The target was the Sm domain of Saccharomyces cerevisiae protein LSM12.

Target sequence: MSVSLEQTLGFRIKVTNVLDVVTEGRLYSFNSSNNTLTIQTTKKNQSPQNFKVIKCTFIKHLEVIGDK

Starting nanobody, numbered sequentially along the chain: QVQLQESGGGLVQAGGSLRLSCAASGRTFSVLTMGWYRQAPGKEREFVATITIDGGTDYADSVKGRFTISRDNAKNTVYLQMNSLKPEDTAVYYCAASRRLIFGFGGRPSDVDYWGQGTQVTVSS

Predicted complex (target, then binder):
């Protein structure tokens, strides 16, 4: 991945993987050691909280879709 | 949501220079991929330059070494410095923005989410 994602932490993002599966949520964390994104798919005050972990190598499109 | 406004176009002699500016509205400028396209009369709109959120750049072959894209996130502004201008550079230049963070845009206008109104650049021989 040729671009740093730290500036997008907390922003709403849309991830489309190579199989065209879409995940939307807030970028919770980016782990550069294993090249993964953690996406918070629920609102901050919801219970239970749901997160998805996505390997960057399987990402086809990554878009910002809203502010923090 | 994002509005883009170009400035800095005009008439210039071949071999001269111009600097275009594009002011952006909205809260997301720092996380948008920015770029410039141009369109000459009777031609399709073509890619000129792009800059990623962390400053990586790419250029059309026809402008490499002559044009430089840059951004100032504090001012919500992207720039195109155009040096050694040729009559073939005559076109309307459009500021462009994309929500794509990786694999940017480069070549197809359909990858652009937001367009500016355009600014005319005319290079006389």
């Amino acid at each position: 991945m040729s671009v740093s994602l730290e500036q997008t932490l907390g922003f709403r993002i849309k991830v489309t993987n190579v199989l065209d599966v879409v995940t939307e949520g807030r970028l919770y964390s980016f782990n550069s050691s294993n090249n993964t994104l953690t996406i918070q798919t629920t609102k901050k005050n919801q219970s239970p909280q749901n997160f998805k972990v996505i390997k960057c190598t399987f990402i086809k499109h990554l878009e910002v879709i809203g502010d923090k | 949501q994002v509005q883009l406004q170009e400035s800095g176009g005009g008439l210039v002699q071949a071999g001269g220079s111009l600097r275009l500016s594009c002011a952006a509205s909205g809260r997301t400028f720092s996380v948008l991929t920015m770029g410039w396209y141009r369109q000459a009369p009777g031609k399709e709109r073509e890619f000129v330059a792009t800059i990623t959120i962390d400053g990586g750049t790419d250029y059309a072959d026809s402008v490499k070494g002559r044009f430089t894209i840059s951004r100032d996130n504090a001012k919500n502004t992207v720039y195109l410095q155009m040096n050694s201008l040729k009559p073939e550079d005559t076109a309307v230049y459009y500021c462009a923005a994309s929500r794509r963070l990786i694999f940017g845009f480069g070549g197809r206008p359909s990858d652009v989410d937001y367009w500016g109104q355009g600014t005319q650049v005319t290079v006389s021989s």

All structures and binding effects described here were computed rather than measured, so experiments might show something different.

The first mutant carried L101I in CDR3, where Leu101 lay against the target's Leu5, Thr8, Leu62 and Val64 and shared a backbone hydrogen bond with Leu62. Predicted binding was essentially unchanged, and the starting design remained the parent sequence. Ile101 kept all these contacts except Leu5, which the binder's Ile102 picked up.

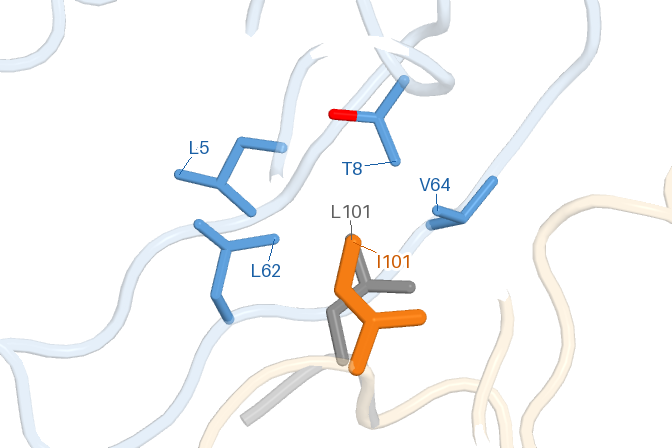
L101I is shown with the old side chain gray, the new one orange, and target residues Leu5, Thr8, Leu62 and Val64 blue. The close-ups each come from a single predicted structure, whose polar contacts are dashed; the text follows the consensus of the predictions, so the two can differ.

F103P replaced a CDR3 phenylalanine that only grazed the target's Ile59 and Lys60. This mutant outperformed the parent sequence in silico and took its place. Pro103 rested against target His61, and the neighbouring Ile102 gained a backbone hydrogen bond with target Leu62. Proline restricts the backbone and may have held the loop in a shape suited to pairing with this strand.

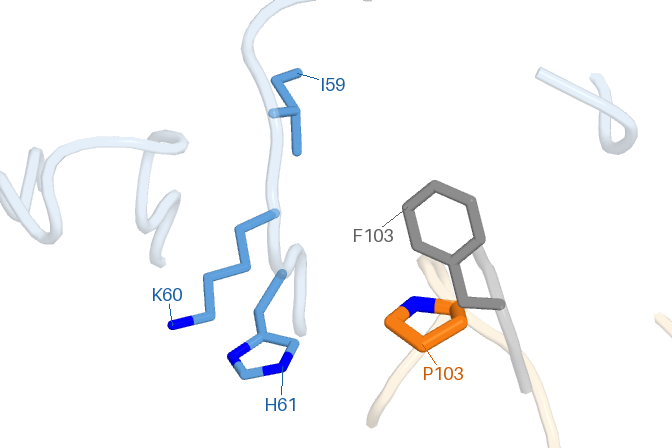
F103P is shown beside target residues Ile59, Lys60 and His61.

L101I was then tried alongside Pro103, a setting in which Leu101 contacted only the target's Leu62 and Val64. Predicted binding was slightly improved, and the swap was kept. Ile101 retained those contacts and the backbone bond while also reaching target Thr8. Given the earlier neutral result, its small benefit probably depended on the loop's shape around the proline.

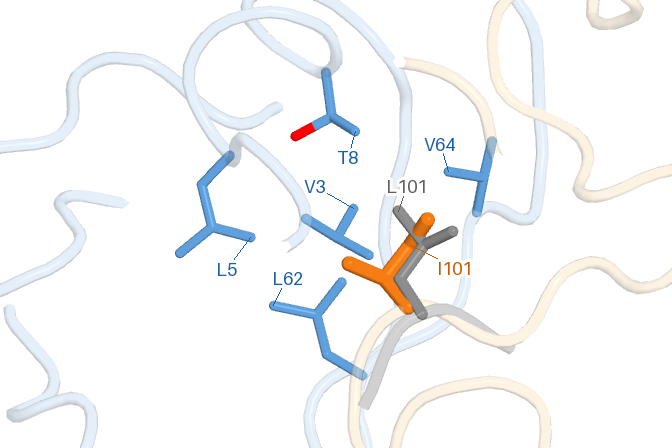
L101I appears among target residues Val3, Leu5, Thr8, Leu62 and Val64.

In CDR1, V31N changed a valine nestled against the target's Thr8, Phe11 and Val64. The swap was predicted to be severely damaging and was dropped. The mutant could not be placed reliably on the target, leaving its contacts unknown. A polar amide probably suited this largely hydrophobic patch poorly.

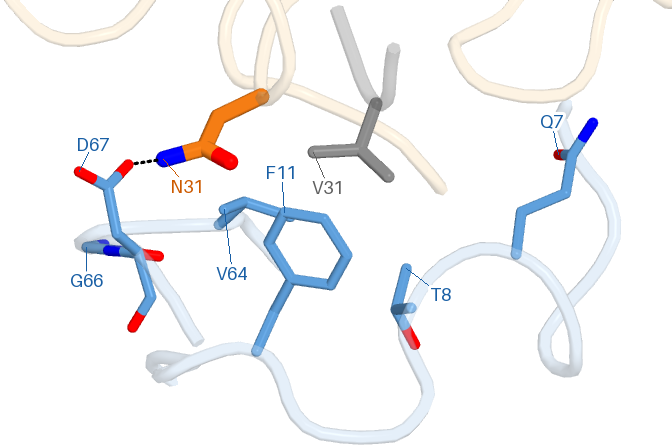
V31N is drawn with target residues including Thr8, Phe11 and Val64.

R99N altered a CDR3 arginine that lay along the target's Glu63 and Val64, forming a salt bridge with the first and a backbone hydrogen bond with the second. It was predicted to be tolerated, without gain, so Arg99 stayed. Asn99 lost the salt bridge but kept the backbone pairing and added a hydrogen bond to the Val64 backbone, which may have compensated.

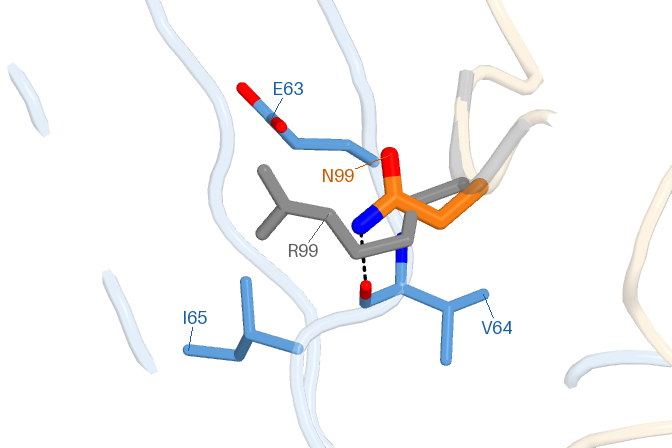
R99N is shown with target residues Glu63, Val64 and Ile65.

P103L exchanged the CDR3 proline resting on target His61 for leucine. The mutant was far inferior by the score and was set aside. Leu103 only brushed the target's Met1, Lys60 and His61, and CDR1 lost contact with target Gly66 and Asp67. Since phenylalanine had also trailed proline, the compact, constrained ring seemed to matter more than hydrophobic bulk.

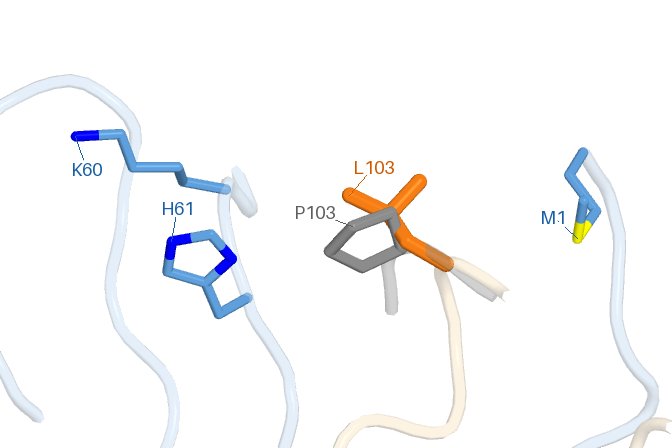
P103L appears with target residues Met1, Lys60 and His61.

In CDR2, D54S shortened an aspartate in marginal contact with the target's Val3, Ser4 and Gln7. Predicted binding was about the same, and the parent sequence stood. Ser54 hydrogen-bonded to the backbone of target Ser4. Elsewhere, contacts gained with the target's Val3 and Gln7 may have been offset by those lost with Gly66 and Asp67.

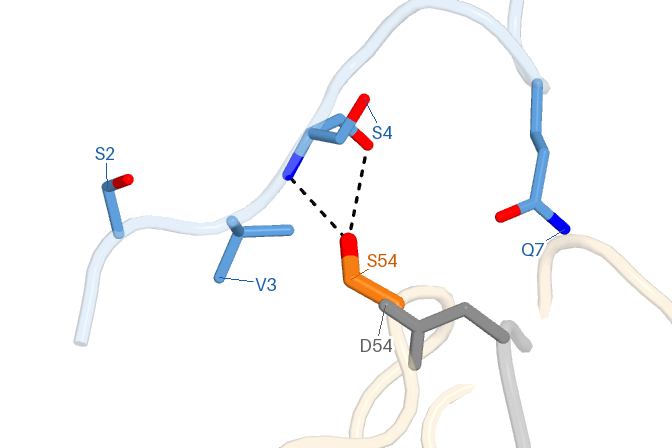
D54S is shown near target residues Ser2, Val3, Ser4 and Gln7.

R99Y put an aromatic ring in place of the CDR3 arginine that paired with the target's Glu63 and Val64. The swap was predicted to diminish binding sharply and was discarded. No dependable bound arrangement emerged. Because asparagine had been tolerated, loss of the salt bridge alone was an unlikely cause; the rigid ring may have obstructed backbone pairing.

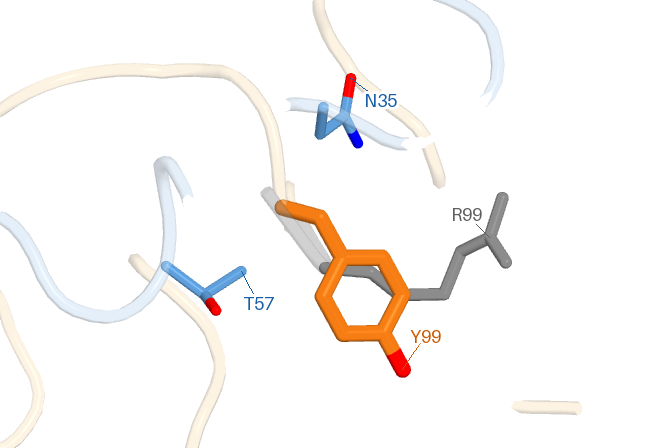
R99Y is shown with target residues Asn35 and Thr57, the old binder overlaid on the new pose.

D54N removed the charge from the CDR2 aspartate at the fringe of the target's Val3, Ser4 and Gln7. This mutant matched the parent sequence in silico and was not adopted. Asn54 sat against Val3 and Ser4 and hydrogen-bonded to Gln7 and the Ser4 backbone, while CDR1 again lost target Gly66 and Asp67. Position 54 appeared indifferent among the small polar residues tried.

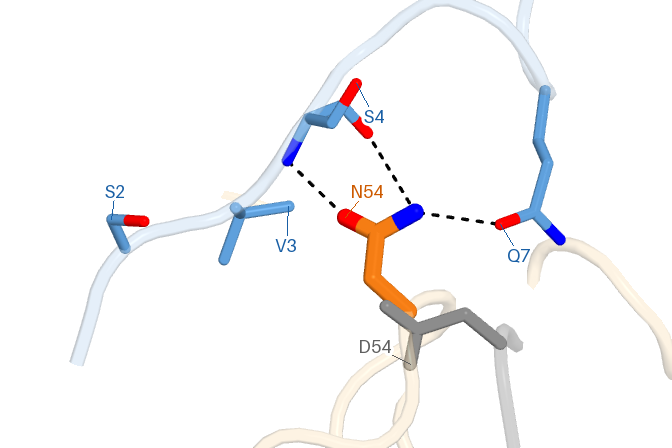
D54N is drawn beside target residues Ser2, Val3, Ser4 and Gln7.

R27Y replaced a CDR1 arginine that leaned on target Asp67. The swap was predicted to be slightly advantageous and entered the parent sequence. Tyr27 merely skimmed the target's Val64, Gly66 and Asp67, so its own contacts did not explain the gain. The effect may have been indirect: binder Ser30, Thr52 and Asp54 regained contacts with target Gln7, Val3 and Ser4, respectively, although binder Thr28 and Ile53 lost some packing.

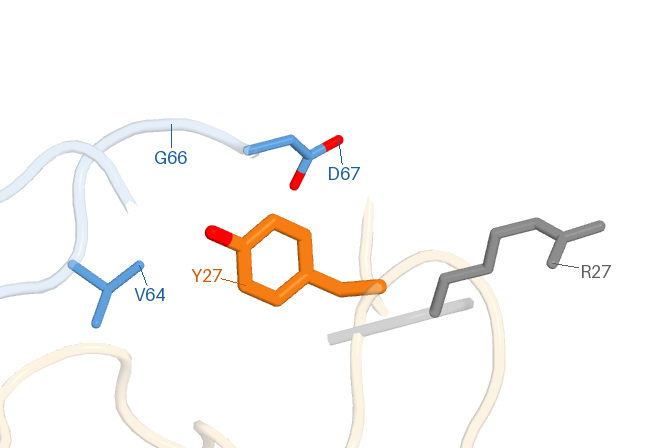
R27Y is shown with target residues Val64, Gly66 and Asp67, the old binder overlaid on the new pose.

I102T changed a CDR3 isoleucine that pressed against the target's Ile59 and Leu62 and shared a backbone hydrogen bond with Leu62. Predicted binding was reduced, so Ile102 was retained. Thr102 preserved the bond but traded both packing contacts for target Met1. The smaller, more polar side chain probably covered the hydrophobic pair less well, and a new hydrogen bond from binder Arg100 to target His61 did not make up the difference.

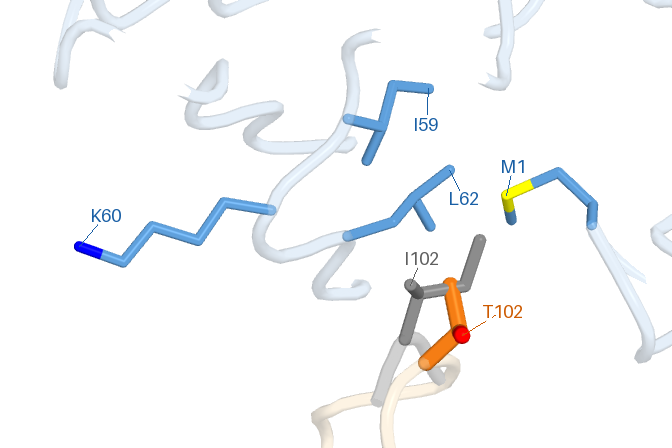
I102T appears with target residues Met1, Ile59, Lys60 and Leu62.

Y27M substituted methionine for the CDR1 tyrosine lying loosely by the target's Val64, Gly66 and Asp67. The mutant was roughly level by the score, and Tyr27 stayed. Met27 settled against Val64, with mixed gains and losses elsewhere, suggesting that an aromatic ring was not required here.

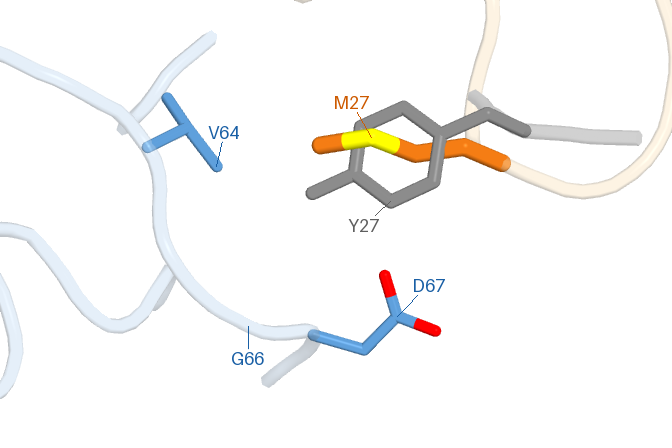
Y27M is shown beside target residues Val64, Gly66 and Asp67.

T52L enlarged a CDR2 threonine that touched target Val3. The mutant underperformed in silico and was not carried forward. Leu52 reached both Met1 and Val3 of the target, while binder Ser30 lost its backbone hydrogen bond to target Gln7. The extra bulk may have nudged the neighbouring loop out of position.

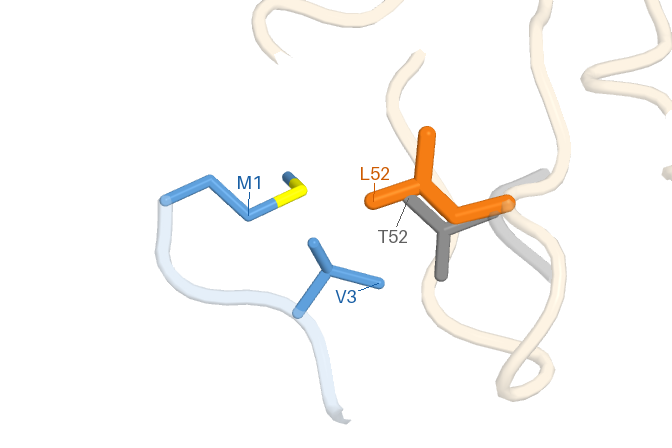
T52L is drawn with target residues Met1 and Val3.

R99E reversed the charge of the CDR3 arginine that formed a salt bridge with target Glu63 and hydrogen bonds with the target's Val64 backbone. Predicted binding was greatly reduced, and the swap was rejected. The modelled placement was too uncertain to yield contacts. Repulsion from Glu63 would plausibly explain why glutamate failed where neutral asparagine had been tolerated.

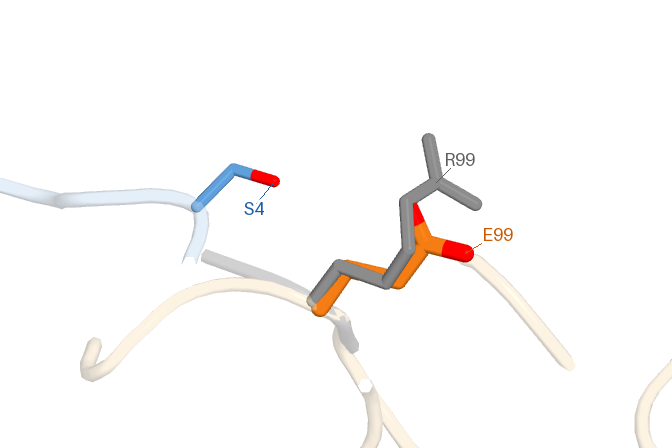
R99E is shown with target residue Ser4, the old binder overlaid on the new pose.

R99Y was revisited with Tyr27 in the parent sequence, where Arg99 still engaged the target's Glu63 and Val64. Once more the swap was predicted to be highly damaging, and arginine was kept. The binder again had no credible placement, consistent with a poor fit for the ring in either background.

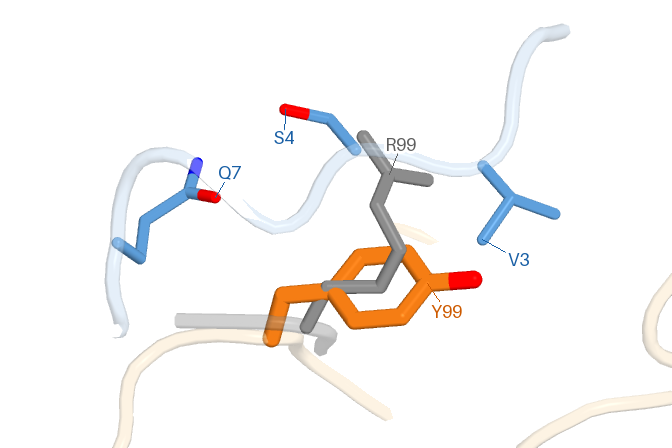
R99Y is shown with target residues Val3, Ser4 and Gln7, the old binder overlaid on the new pose.

The best design combined R27Y, L101I and F103P. It far outperformed the starting nanobody in silico, and its interface was predicted with moderate confidence.

Final sequence: QVQLQESGGGLVQAGGSLRLSCAASGYTFSVLTMGWYRQAPGKEREFVATITIDGGTDYADSVKGRFTISRDNAKNTVYLQMNSLKPEDTAVYYCAASRRIIPGFGGRPSDVDYWGQGTQVTVSS

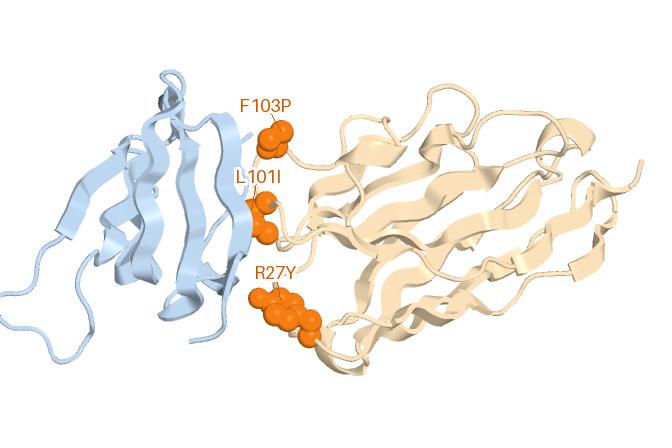
The final complex is shown with the target pale blue, the binder pale orange, and the side chains from R27Y, L101I and F103P as orange spheres.

Overall, the predictions favored a CDR3 whose backbone paired with the target's Leu62 and Val64 through binder positions 99, 101 and 102. Proline at 103, against target His61, gave the clearest gain. Isoleucine was preferred over threonine at 102, against target Ile59 and Leu62, and marginally over leucine at 101 once the proline was present. Position 99 accepted arginine or asparagine beside target Glu63.

In the other loops, the predictions favored a hydrophobic valine at binder position 31, facing target Thr8, Phe11 and Val64, and a small threonine at 52, beside target Val3. There was more latitude at 27, where tyrosine and methionine were comparable, and at 54, which accepted aspartate, serine or asparagine. They argued against the polar swaps tried at 31 and 102, tyrosine or a negative charge at 99, leucine at 52, and bulky hydrophobic residues in place of Pro103.